Researcher: The target is a flavin reductase family protein from Methanobacteriaceae.

Target sequence: MPGVEMVDKVIPTASHVPFDVNEFELADLKEKPSKEINAPGIEGCYAWMECKLHNIYEDEYEGFPYLLILGKVVHLEVDDDIYNPEDGSWDIDKANPLMMVESDRGMHFCTVSDINKFEPYGAMFPDGKDPLAWMYEKGETRE

Starting minibinder: GIRITVYNFFFFFSDYLLKRLFKNGENKRVVGVVVIEIEDEDGDKEDYLVIIVSPKDKNSKKKIEVADDKEVVV

The predicted pose of the binder on its target:
Amino acid sequence: MPGVEMVDKVIPTASHVPFDVNEFELADLKEKPSKEINAPGIEGCYAWMECKLHNIYEDEYEGFPYLLILGKVVHLEVDDDIYNPEDGSWDIDKANPLMMVESDRGMHFCTVSDINKFEPYGAMFPDGKDPLAWMYEKGETRE
Amino acid sequence: GIRITVYNFFFFFSDYLLKRLFKNGENKRVVGVVVIEIEDEDGDKEDYLVIIVSPKDKNSKKKIEVADDKEVVV
Repeated sequence: MPGVEMVDKVIPTASHVPFDVNEFELADLKEKPSKEINAPGIEGCYAWMECKLHNIYEDEYEGFPYLLILGKVVHLEVDDDIYNPEDGSWDIDKANPLMMVESDRGMHFCTVSDINKFEPYGAMFPDGKDPLAWMYEKGETRE
Repeated sequence: GIRITVYNFFFFFSDYLLKRLFKNGENKRVVGVVVIEIEDEDGDKEDYLVIIVSPKDKNSKKKIEVADDKEVVV
């Protein structure tokens, strides 16, 4: 999970390269040792999800093939500068998540900011209650 | 029950990930990524990464060959 400062490393790894080309050497990336799995992460990200393959579902829609891949998250690591241990929140404005959005002019790199500009969804109602809570009353824990 | 929490993260470095998961990963592309939380019948909560993949070459044979490692970091 890279921040926007890594955009120049992402572009080389998105190119069509032979299977035997090492993307770490191509983009001058450094390995980050994982805690629960053998596969390394990429150093310099703000967060890492270590995953094991759970299942693969193969399907198609109107002749267009696709796969759904489920990876079980066995470890999550967040940069200490981003993570708040008191409430489990992330400083997204500091993380500067690398995002991509599509317009009529093409694909654009961007980030997310101003996450505190609006109150949380549930707090925006007069009674501070989620109006959809009736959909979750049976078989689910909400807190 | 199942609780789904969606994270709107674009997965970057996807070519590297696909090469670790599949023997022919260079012929695939990631078209979507979401994280979900699943609660089983025993009340245990587990987070799953859902990756949506399509072939790069529309004329290639559809054959899934999973690599031996079966592990990735996102």

Modeller: All structures and binding outcomes here are predictions from modelled complexes, not measurements.

Researcher: Is the binder improved by I2K/N8D?

Modeller: It appears not; predicted binding is about the same, so the starting design stays. Binder position 2, in a loop, makes no lasting contact as either residue, and position 8, in strand 1, only grazes target M99 either way.

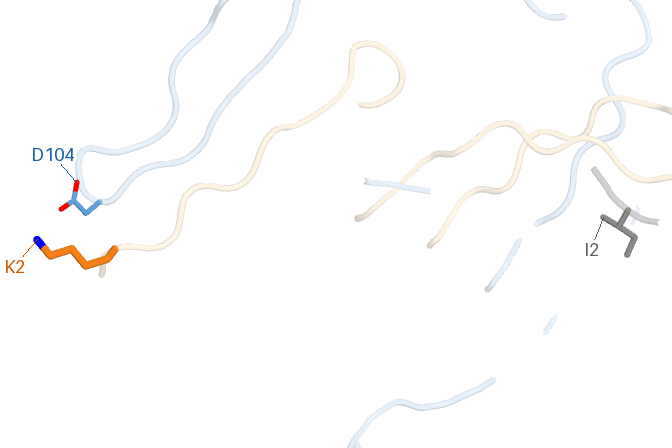
I2K near target D104, old binder overlaid on the new pose, with old side chains gray, new ones orange and target residues blue. Here and below, any dashes link polar atoms that lie close in one sampled model; some don't hold up in repeat predictions, and the text doesn't count them.

Researcher: What does R20Y/K45N/Y48W do to complex formation?

Modeller: It is predicted to be disfavoured, with no reliable pose. Binder R20 in helix 1 lay against target A39. In strand 3, Y48 met target H54 and K72, while K45 had no stable partner. The larger rings may fit poorly, but no edit can be singled out.

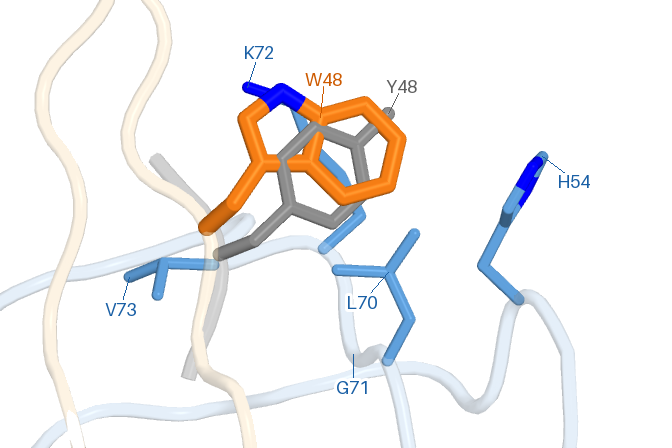
Y48W with target H54, L70, G71, K72 and V73.

Researcher: Is the L49S version a better binder than the running best?

Modeller: No, it is predicted to be poorer, and no convincing complex forms. Binder L49 in strand 3 rested on target C51 and made a backbone hydrogen bond with G71. Small, polar serine probably removes hydrophobic packing that supports this strand pairing.

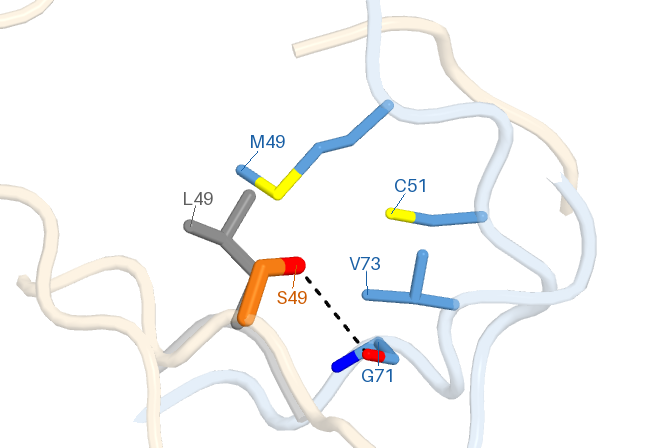
L49S with target M49, C51, G71 and V73.

Researcher: Does E39D/K56W/I64S improve the binder?

Modeller: It appears not; predicted binding worsens and the pose becomes uncertain. Binder E39 in strand 2 and K56 in a loop had no regular partners, but loop residue I64 touched target E58 and L67. Losing that packing is a plausible cause, though not an isolated one.

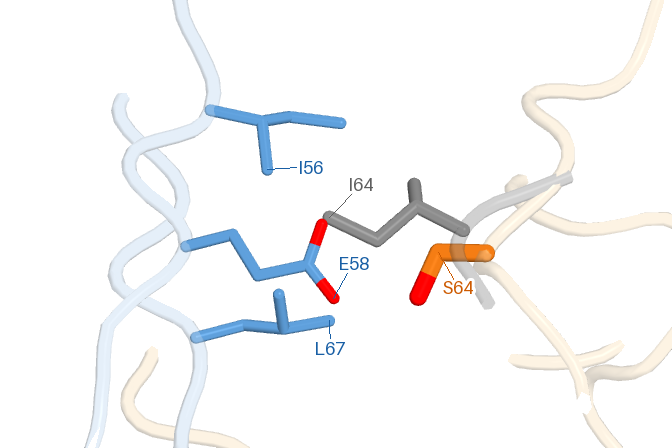
I64S with target I56, E58 and L67.

Researcher: How does G25P affect complex formation?

Modeller: It is predicted to be favoured, making this the running best. The binder's loop glycine had no lasting contact, whereas proline sits against target F19. Its ring offers a nonpolar surface and may stiffen the loop. Binder D15 also reaches F19, though close to the like-charged target E23.

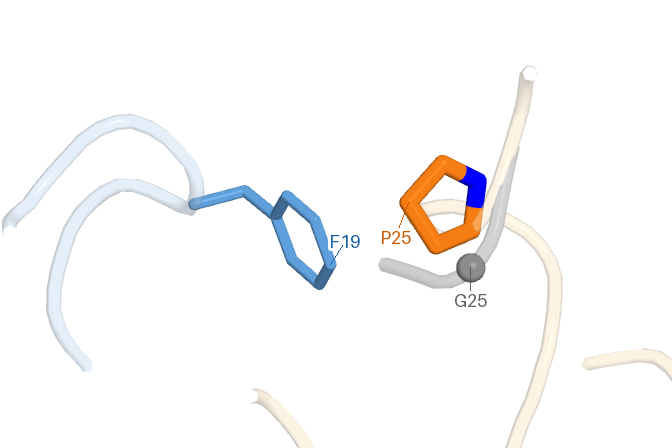
G25P with target F19.

Researcher: Does F10L/F22V bind better than the running best?

Modeller: No, they are predicted to be on par, so neither loop edit is kept. Leucine at binder position 10 preserves the contact with target M100. Valine at 22 only brushes target L67 and I69, which phenylalanine covered. A new salt bridge from binder K63 to target E58 may compensate.

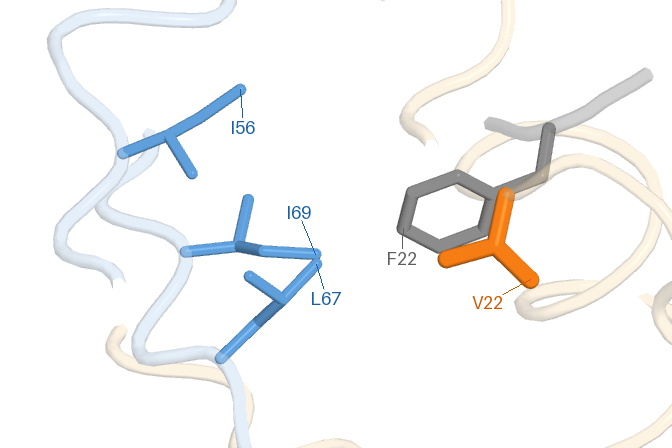
F22V with target I56, L67 and I69.

Researcher: Is K62E an improvement?

Modeller: It appears so; predicted binding improves and the edit is kept. Neither residue at this binder loop position holds a target contact. Elsewhere, binder E71 and V73 gain contacts with target A39. Reversing the charge may act indirectly, but the contacts do not explain how.

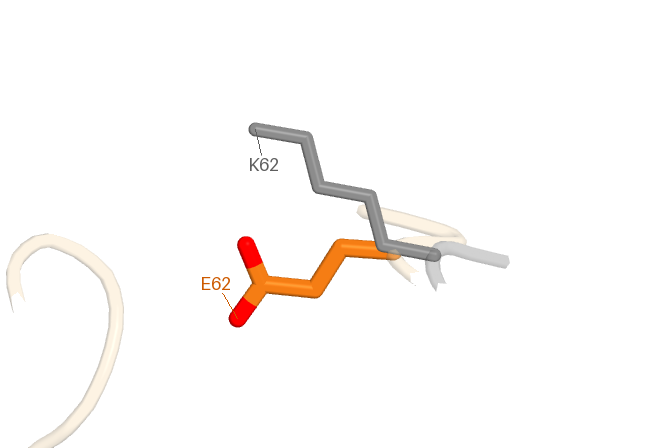
K62E, with no target residue close enough to draw.

Researcher: What is expected of complex formation with S54L/I64K/V73M?

Modeller: It is predicted to be disfavoured, and the pose shifts. Binder position 54 in strand 3 trades target F64 for Y66. Lysine at 64 loses target E58 and L67, and methionine at 73, in strand 4, leaves target A39, P40, G41 and W48. Both long, flexible replacements may suit these sites less than compact branched residues.

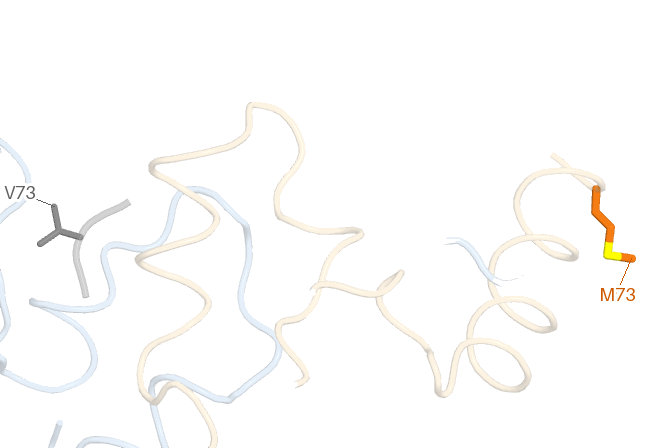
V73M, old binder overlaid on the new pose, with no target residue close enough to draw.

Researcher: Is the R20V/L49W version better than the running best?

Modeller: No, it is predicted to be far poorer, without a dependable pose. The edits replace binder residues that touched target A39 and C51, respectively. Tryptophan may crowd the strand pairing, although shortening R20 could also contribute.

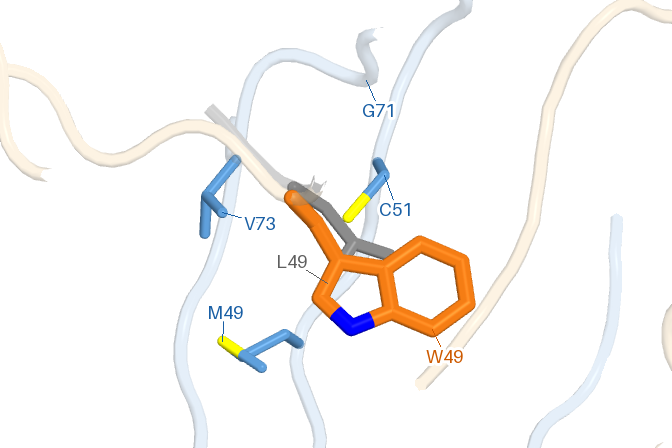
L49W with target M49, C51, G71 and V73.

Researcher: Is the binder improved by V35I/L49K?

Modeller: It appears not; predicted binding is much worse, with no trustworthy pose. Binder V35 in strand 2 touched target M49, and isoleucine is only a little larger. I suspect the lysine more, since it puts a charge where leucine packed against target C51.

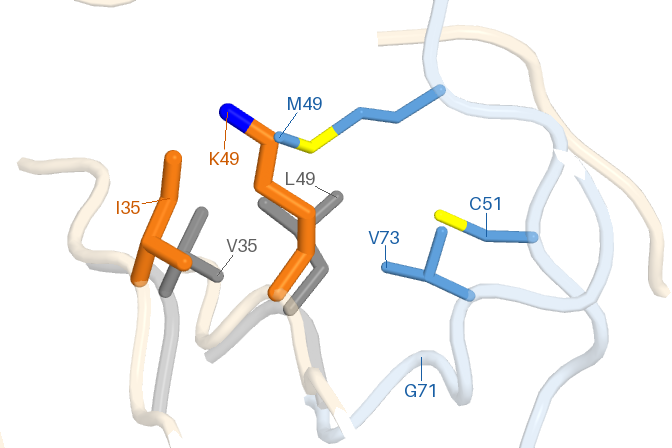
L49K and V35I with target M49, C51, G71 and V73.

Researcher: What does V53I/V72I do to complex formation?

Modeller: It is predicted to be disfavoured. Binder position 53 in strand 3 loses its backbone bond to target L67 and its packing on L67 and I69, touching L68 instead. Position 72 in strand 4 keeps its backbone bond to target C51. Binder Y16 and K19 also lose hydrogen bonds, so the cost may come from a wider rearrangement rather than from isoleucine itself.

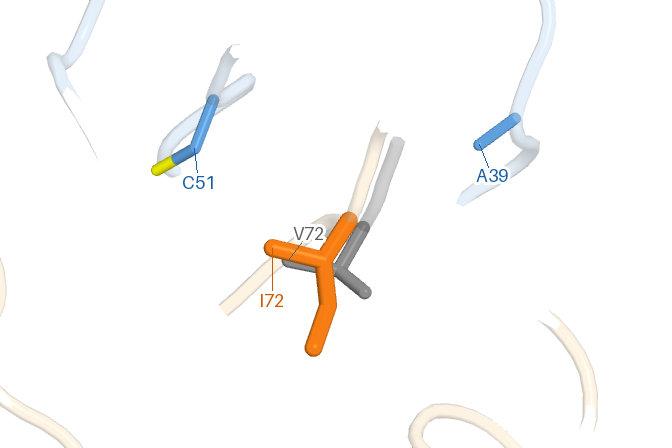
V72I with target A39 and C51.

Researcher: Does Y16I/D69V/V72I bind better than the running best?

Modeller: Yes, it is predicted to be the better binder, and all three edits carry forward. Binder position 16 in helix 1 keeps target F24 and adds E23, giving up a hydrogen bond to the P40 backbone, which binder R20 now makes. Loop position 69, previously free, just reaches target A39, and I72 retains the bond to C51. Better nonpolar packing may help, but the credit cannot be divided.

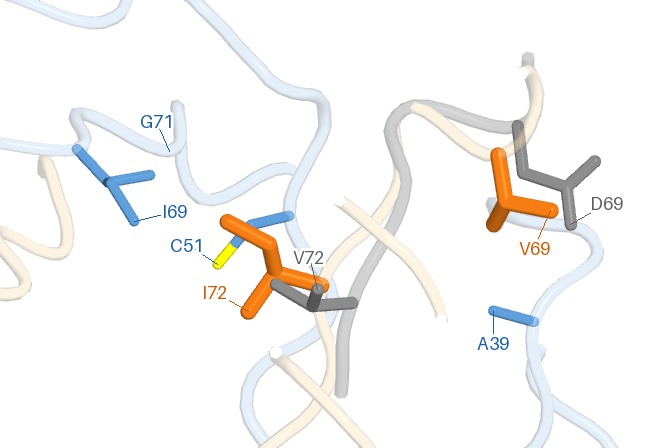
V72I and D69V with target A39, C51, I69 and G71.

Researcher: Does L21H improve the binder?

Modeller: It appears not; predicted binding hardly changes, so leucine stays. Binder L21 in helix 1 leaned on target I69, and the more polar histidine loses that contact. Either it matters little, or gains elsewhere, such as binder K61 meeting target G63 and F64, offset it.

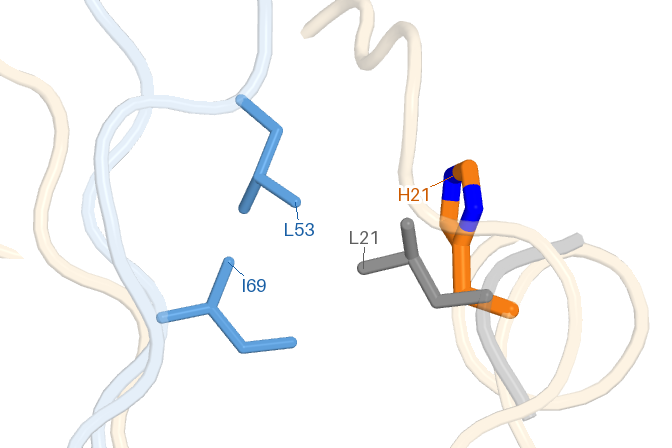
L21H with target L53 and I69.

Researcher: How does D15R/V53I affect complex formation?

Modeller: It is predicted to be favoured, and becomes the running best. Binder D15 in helix 1 sat near target E23, acid beside acid. Arginine forms a salt bridge there, hydrogen bonds to the backbone of target S15, V17 and P18, and lies against V17 and F19. Binder I53 this time keeps valine's backbone bond and packing with target L67. Arginine is the likelier contributor, though it is not tested alone.

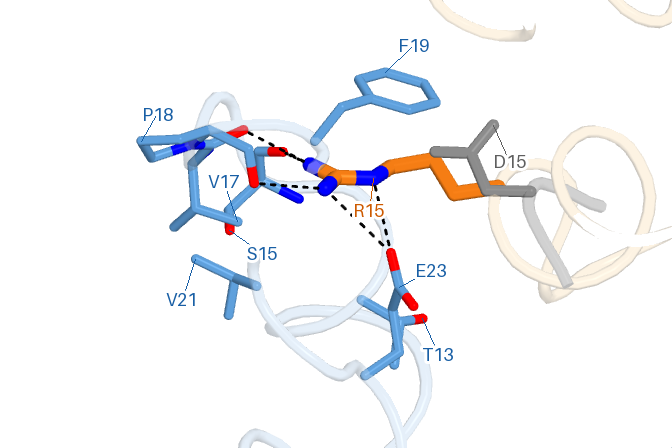
D15R with target T13, S15, V17, P18, F19, V21 and E23.

Researcher: Is the V66H/I72W/V74S version better than the running best?

Modeller: No, it is predicted to be far poorer. In strand 4, binder W72 spreads over target C51, K52, L53 and I69 but loses the backbone bond to C51. Binder S74 loses both bond and packing with target M49, touching K52 instead. In the loop, H66 meets target I56 and hydrogen bonds with E58, which valine only touched. The added contacts apparently cannot replace the strand pairing.

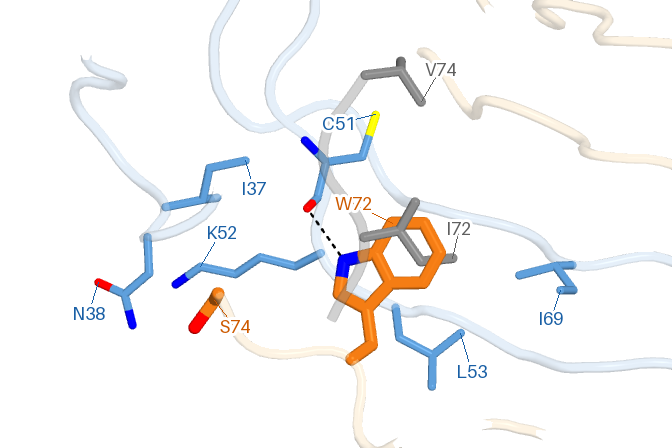
I72W and V74S with target I37, N38, C51, K52, L53 and I69, old binder overlaid on the new pose.

Researcher: Is the binder improved by D47E/Y48L/L49F?

Modeller: It appears not; predicted binding worsens greatly. These strand 3 residues keep their target partners: E47 with V73, L48 with H54 and K72, and F49 with C51 and G71, adding M49. Binder E71 loses contacts with target N38 and A39, and binder F10 loses M99, but the contacts do not explain so large a drop.

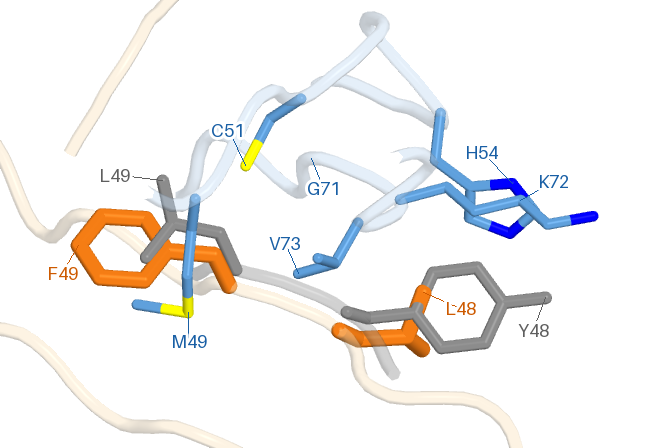
L49F and Y48L with target M49, C51, H54, G71, K72 and V73.

Researcher: Which design is best overall?

Modeller: The one carrying D15R/Y16I/G25P/V53I/K62E/D69V/V72I, which has a confident modelled interface and is predicted to bind far better than the start.

Final sequence: GIRITVYNFFFFFSRILLKRLFKNPENKRVVGVVVIEIEDEDGDKEDYLVIIISPKDKNSKEKIEVADVKEIVV

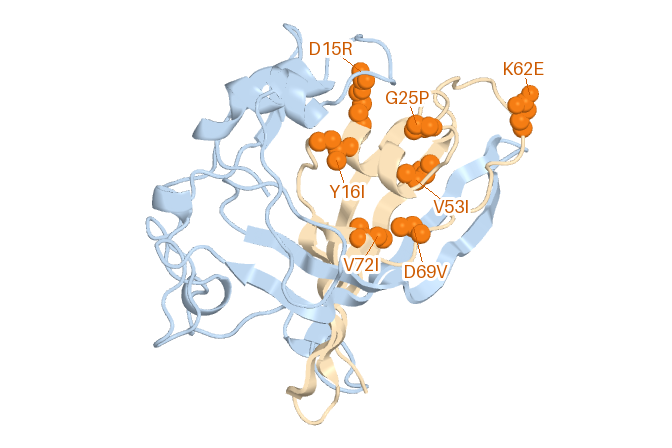
The final complex, target pale blue and binder pale orange, with side chains that differ from the start as orange spheres.

Researcher: What does this target want from a binder?

Modeller: The predictions favour backbone pairing along two target strands. Binder positions 47, 49, 51 and 53 pair with target V73, G71, I69 and L67, while 70, 72 and 74 pair with L53, C51 and M49. Leucine is preferred at 49, and valine or isoleucine fits at 53 and 72. Binder F12 and F13, never varied, cover a largely nonpolar patch including target P2 and V10.

Around target F19, E23 and F24, the favoured designs carry arginine at 15 alongside K19, isoleucine at 16 and proline at 25. Glutamate at 62 also helps, for unclear reasons.

The predictions argue against an acid beside target E23, serine at 49, and edits that break the strand pairing. Charged or bulky residues at 49, polar ones at 64 and replacements of R20, Y48 or V73 are also suspect, though each fares badly only alongside other edits.